# Tuning a minibinder for UPF0235 protein DCQ82_01585

The target is UPF0235 protein DCQ82_01585, from the Parcubacteria group.

Target sequence: MCRLKVKVTANAHRPGLVALIDKVLHCKVSSPPVDGRANRELEETLAEVLKLAKGSVNVRWGHMARIKTVEVEEIDETKLFAILRQHLARSERE

Starting binder sequence: SRAEIIDSISDMLDAEAIRFVEEMERNPKPAREMRRIANRVRDRTVRRMYREARKNGLPISVAKQLQLYFEWYLEDGLDFLLSQ

A model of the two together, with the target as the first chain:
Amino acid sequence: MCRLKVKVTANAHRPGLVALIDKVLHCKVSSPPVDGRANRELEETLAEVLKLAKGSVNVRWGHMARIKTVEVEEIDETKLFAILRQHLARSERE
Amino acid sequence: SRAEIIDSISDMLDAEAIRFVEEMERNPKPAREMRRIANRVRDRTVRRMYREARKNGLPISVAKQLQLYFEWYLEDGLDFLLSQ
Repeated sequence: MCRLKVKVTANAHRPGLVALIDKVLHCKVSSPPVDGRANRELEETLAEVLKLAKGSVNVRWGHMARIKTVEVEEIDETKLFAILRQHLARSERE
Repeated sequence: SRAEIIDSISDMLDAEAIRFVEEMERNPKPAREMRRIANRVRDRTVRRMYREARKNGLPISVAKQLQLYFEWYLEDGLDFLLSQ
């Protein structure tokens, strides 16, 4: 289990992971920031990218904030950041 | 610009909320004491935010939205600390 800080932009036209800067993941979600929709989209997107089960990624703090603290189960910090970096590098080639 | 001023103040508010939670994690305290500290952080940070908003000519309605944002963020952080 490890923690990840995520800066979220809601209502985005092009959702997805944008950048990893100083261990803060910058992410865009298409959902509005209401009724937990942005948080659920973030959790689902990260679980998919990390190839983890639903429920493995949970917003723990900052539910209404720009910067959220997310817990990620069943993965260590080194592997977490390696996967994120690889995903971001692949997206830039597109 | 107005957007740049709001971003700068929001950055400060985010930093203050995160600093409080990280400090309480490093130096755990009883719930009552954590609430007293959170209240002091809230009061000090909100005063600072209103000073910056006034200096930069932000409308009072915008300053109140920033205050509500910070208070929710801080309270959410306190709930997180207490759930551990």

All structures and binding changes here are computer predictions, not measurements.

## The target's loop from Gly62 to Arg66

Problem: The starting binder is the first reference for comparison. What does Ser10Trp, in its helix 1, do?

Solution: This design is expected to bind about as well, so the reference stays. Ser10 only grazes the target's Arg66, whereas tryptophan rests against it. Aromatic rings often pair well with arginine, but this added contact brings no evident benefit.

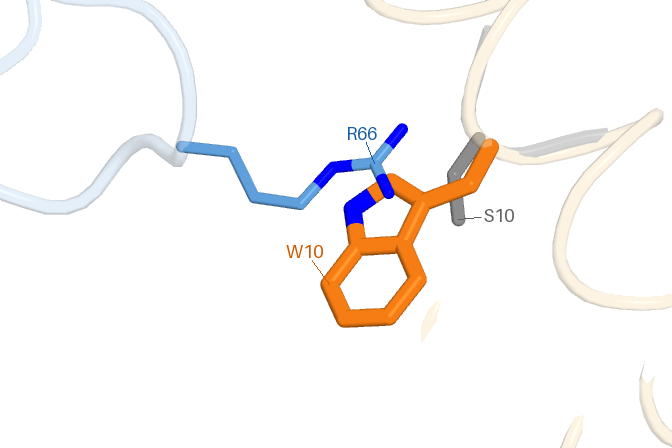
Ser10Trp beside the target's Arg66, with the old side chain gray, the new one orange and target residues blue. Dashes in these pictures mark polar contacts in a single prediction; the description keeps to bonds found in a majority of the models.

Problem: How does Asp76Glu, in binder helix 3, compare?

Solution: The design is expected to be a stronger binder and becomes the reference. Both acids hydrogen-bond to the target's His63 and the backbone of Gly62 and His63. Glutamate still packs on Trp61, but lies against Gly62 instead of His63; its extra length may let it reach the loop more comfortably.

Elsewhere, binder Ser10 gains a backbone hydrogen bond with the target's Arg66, Asp11 forms a salt bridge with target Lys7, and Ala17 meets target Trp61.

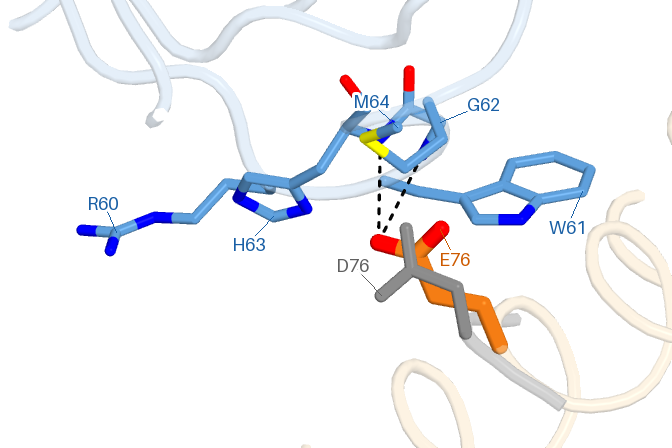
Asp76Glu with target residues Arg60 through Met64.

Problem: What follows from Trp72Gln+Tyr73Trp+Glu76Lys, all in helix 3?

Solution: A much weaker binder is expected, with no reliable placement on the target. In the reference, binder Trp72 covers target Met64, while Tyr73 packs on Trp61, Gly62 and Ala65 and hydrogen-bonds with Trp61 and the Ile67 backbone. Lysine at 76 cannot accept hydrogen bonds as glutamate does. This design cannot apportion the blame.

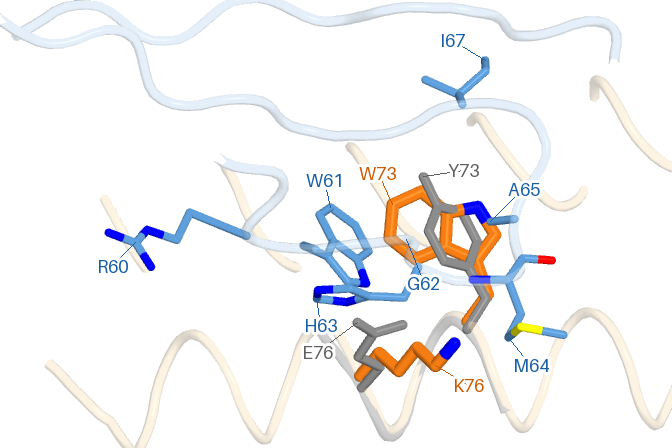
Glu76Lys and Tyr73Trp, laid onto the reference pose, with target Arg60 through Ala65 and Ile67.

## The target's Trp61 and neighboring strands

Problem: What happens with Gly77Ala, in helix 3?

Solution: This design is expected to be a weaker binder, and its position on the target is uncertain. Binder Gly77 just brushes the target's Trp61. Alanine usually stabilizes helices, but here even a methyl group may crowd that ring or the binder's own residues.

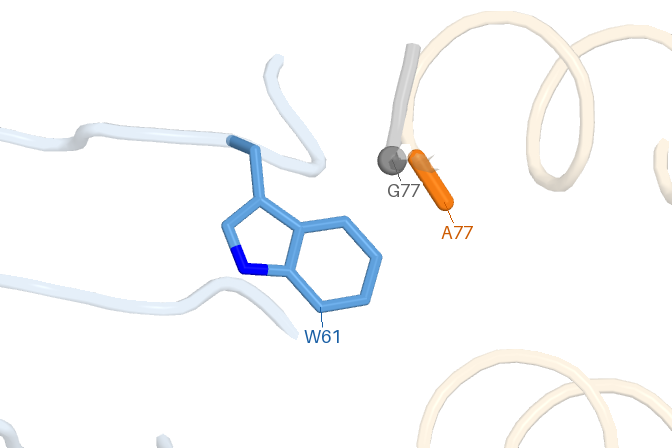
Gly77Ala beside the target's Trp61.

Problem: How does Glu22Arg, in helix 1, affect the prediction?

Solution: The result is expected to be a far weaker binder, and no convincing complex emerges. Binder Glu22 forms a salt bridge with the target's Lys5. Arginine probably turns that attraction into repulsion on an already positive surface.

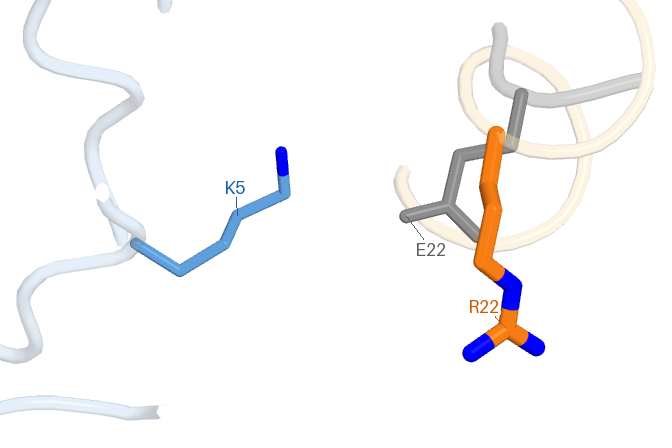
Glu22Arg beside the target's Lys5.

Problem: What comes of Tyr73Glu, in helix 3?

Solution: Expect a much weaker binder, without a dependable pose. The binder's tyrosine lies among target Trp61, Gly62 and Ala65 and bonds to the Ile67 backbone. Glutamate would probably bury a charge there with no positive partner, so the target's appetite for acids seems to be local.

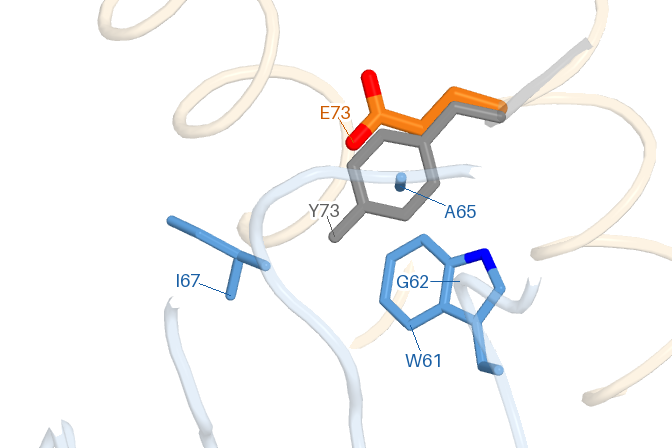
Tyr73Glu, laid onto the reference pose, with target Trp61, Gly62, Ala65 and Ile67.

Problem: How does the design with Gly77Leu, in helix 3, fare?

Solution: It is expected to be a far weaker binder and cannot be placed with confidence. Leucine puts a branched side chain where glycine skims the target's Trp61. The penalty exceeds alanine's, suggesting that space matters more here than hydrophobic contact.

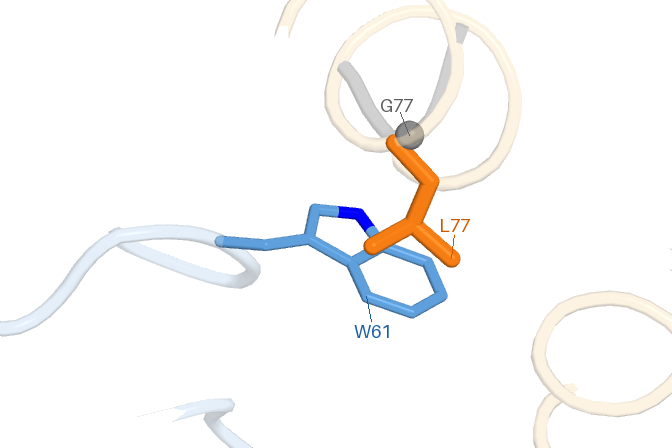
Gly77Leu, laid onto the reference pose, beside the target's Trp61.

Problem: What is the effect of Ser10Asp+Ala17His+Glu25Tyr, along helix 1?

Solution: Together they are expected to make a much weaker binder, whose pose is unresolved. In the reference, binder Ser10 hydrogen-bonds with target Arg66, Ala17 sits against Trp61, and Glu25 pairs with Arg3. Histidine may crowd Trp61, and tyrosine cannot keep the salt bridge, but no mutation is tested separately.

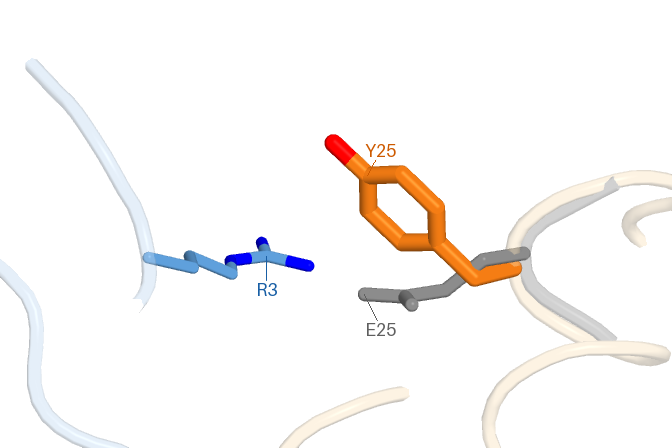
Glu25Tyr, laid onto the reference pose, beside the target's Arg3.

Problem: What does Tyr73Trp do by itself?

Solution: Alone, it is expected to give a far weaker binder, with no trustworthy docking arrangement. Tryptophan is bulkier than tyrosine and lacks its hydroxyl, so it may not fit between the target's Trp61 and Ala65. This mutation could suffice to explain the earlier result for Trp72Gln+Tyr73Trp+Glu76Lys.

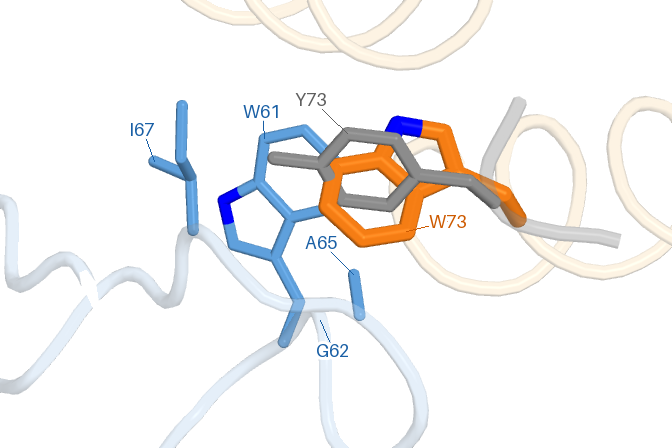
Tyr73Trp with target Trp61, Gly62, Ala65 and Ile67.

Problem: Where does Asp7Tyr+Ser10Asp+Val21Tyr leave the binder?

Solution: The design is expected to be a much weaker binder, and its placement is unreliable. These helix 1 mutations remove Asp7's salt bridge to target Arg66, change Ser10 beside that arginine, and enlarge Val21 where it touches target Trp61. Lost attraction and crowding are both plausible. Ser10Asp has now appeared in two weaker designs, but never alone.

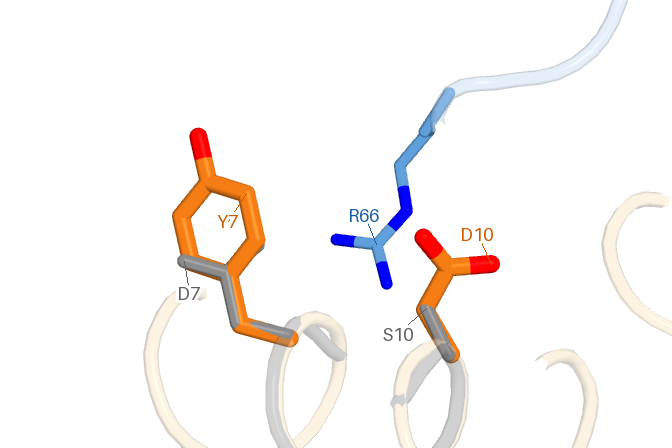
Ser10Asp and Asp7Tyr, laid onto the reference pose, beside the target's Arg66.

Problem: How does Tyr73Asn compare with the reference?

Solution: It is expected to be a similarly strong binder, and the reference is retained. Asparagine keeps only the packing on target Trp61, giving up tyrosine's hydrogen bonds and its contacts with Gly62 and Ala65. Binder Ser10 now packs on target Arg66 instead of hydrogen-bonding, and Asp14 trades its Arg66 salt bridge for a bond to the Ile67 backbone.

The ring therefore seems dispensable. Glutamate and tryptophan more likely suffer from the charge or bulk they introduce.

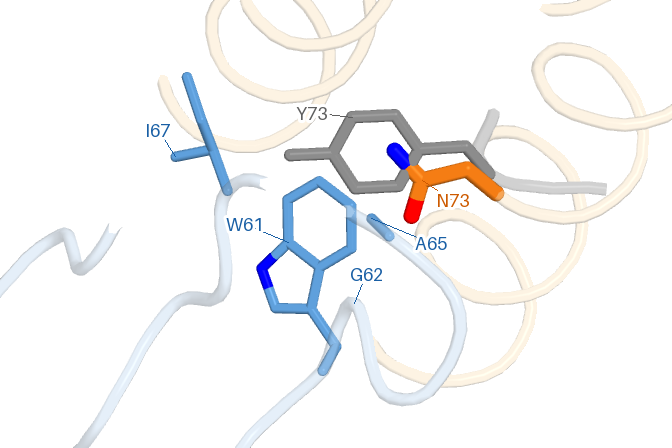
Tyr73Asn with target Trp61, Gly62, Ala65 and Ile67.

## The target's arginines and lysines

Problem: What results from Ser10Tyr+Glu22Asp+Gln65Glu, spanning helices 1 and 3?

Solution: This design is expected to be a much stronger binder, and all three mutations carry forward into the new reference. Binder Tyr10 packs against target Arg66, replacing serine's backbone hydrogen bond. Asp22 preserves the salt bridge to target Lys5 with a shorter side chain. Binder position 65 has no lasting target contact before or after, though its new charge could complement the basic surface.

None can take sole credit, especially since tryptophan at 10 also packed on Arg66 without a predicted gain.

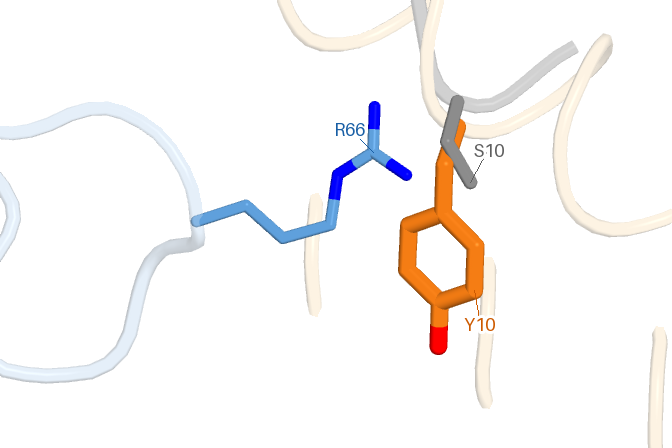
Ser10Tyr beside the target's Arg66.

Problem: What does Ser8Glu, in helix 1, do to this reference?

Solution: An equally strong binder is expected, more or less, so the mutation is not kept. Neither serine nor glutamate stays in contact with the target. Extra negative charge at this position appears to do little.

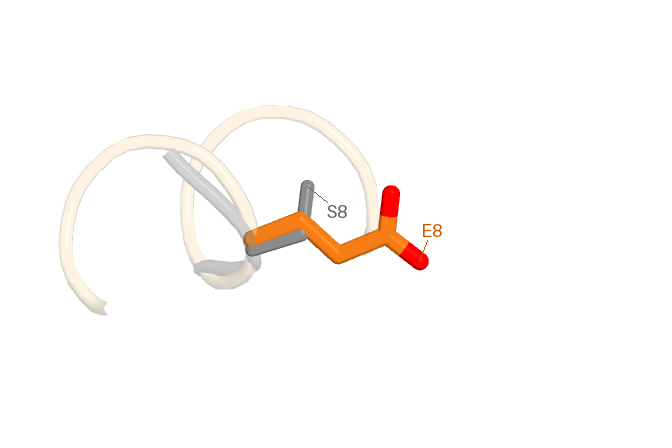
Ser8Glu, with no target residue near enough to be drawn.

Problem: How does Ile18Glu+Gly77Ala+Phe80Glu turn out?

Solution: It is expected to be a far weaker binder, lacking any well-defined pose. Binder Ile18 in helix 1 packs on target Lys5, Trp61 and Ile67, while Phe80 in helix 3 covers Arg3, Arg60 and Trp61. Despite the nearby positive charges, acids probably cannot replace this hydrophobic cover. Gly77Ala was already unfavorable alone, so the glutamates' share is unknown.

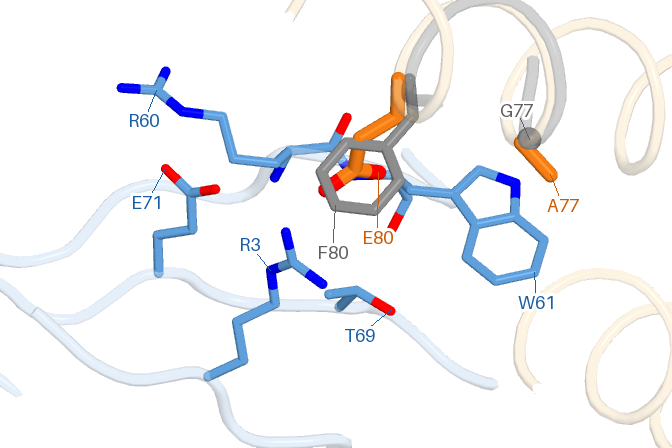
Phe80Glu and Gly77Ala, laid onto the reference pose, with target Arg3, Arg60, Trp61, Thr69 and Glu71.

Problem: What changes with Asp7Glu, in helix 1?

Solution: The design is expected to be a binder of about the same strength, and the reference stands. Glutamate keeps aspartate's salt bridge to target Arg66 and also reaches Lys7, while binder Gln84 loses its hydrogen bond to target Arg3. The changes may offset each other, or an additional exposed salt bridge may be worth little.

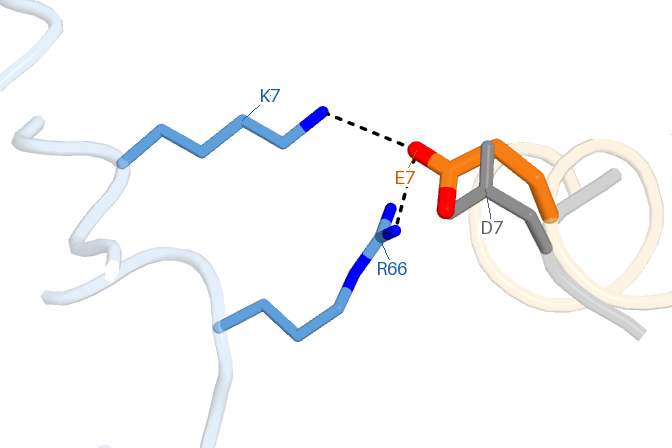
Asp7Glu with the target's Lys7 and Arg66.

Problem: What is predicted for Glu25Phe+Tyr69Trp+Phe80Leu?

Solution: The combination is expected to yield a much weaker binder and is set aside. Binder Phe25 rests on target Arg3 but cannot form glutamate's salt bridge. Trp69 in helix 3 still touches target Ala65, but loses tyrosine's packing and hydrogen bond with Arg66, bonding to the Met64 backbone instead. Leu80 only skims target Arg60, Trp61 and Glu71, where phenylalanine packed on Arg3, Arg60 and Trp61. Any of these losses could contribute.

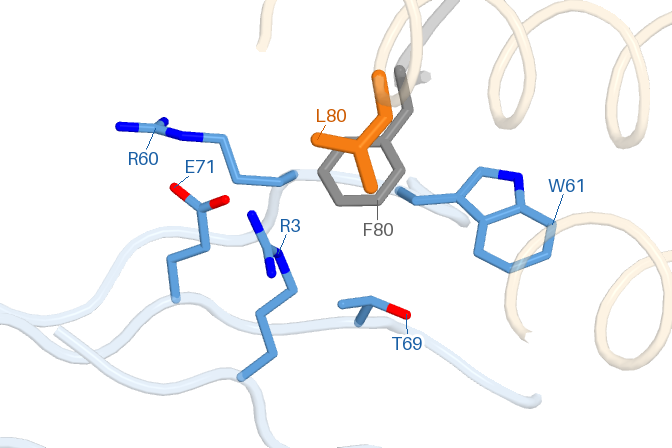
Phe80Leu with target Arg3, Arg60, Trp61, Thr69 and Glu71.

## The whole interface

The best design overall carries Ser10Tyr+Glu22Asp+Gln65Glu+Asp76Glu. It is expected to be a much stronger binder than the starting design, and its interface is predicted with confidence.

Final binder sequence: SRAEIIDSIYDMLDAEAIRFVDEMERNPKPAREMRRIANRVRDRTVRRMYREARKNGLPISVAKELQLYFEWYLEEGLDFLLSQ

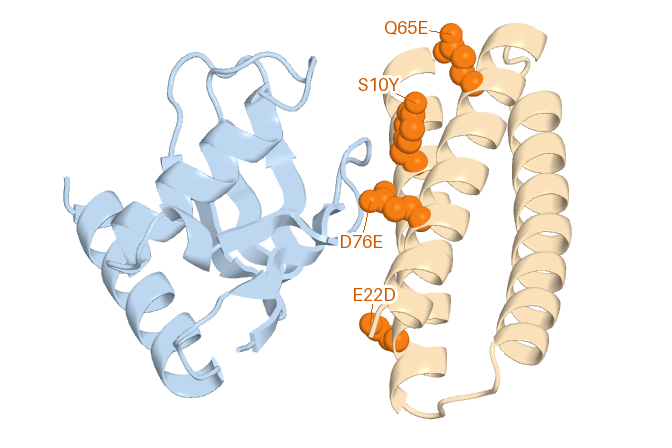
The final complex, with the target pale blue, the binder pale orange and side chains that differ from the start as orange spheres.

The predictions favor hydrophobic cover for the target's Trp61, from binder Ala17, Ile18, Val21, Tyr73 and Phe80, with glycine leaving room at 77. Around this patch they favor acids facing the target's basic residues: binder positions 7, 11 and 14 toward Arg66, 11 also toward Lys7, 22 toward Lys5, and 25 toward Arg3.

Along the target's loop, binder position 76 does better with glutamate than aspartate beside Gly62 and His63. Trp72 covers target Met64, and Tyr10 and Tyr69 lie against Arg66, although their individual contributions are not isolated. Position 73 accepts tyrosine or the smaller, neutral asparagine.

The predictions most clearly disfavor alanine or leucine at binder position 77, glutamate or tryptophan at 73, and arginine at 22. Evidence from combined mutations also suggests caution about removing the acids at 7 and 25, enlarging 17 or 21, or giving up Ile18 and Phe80.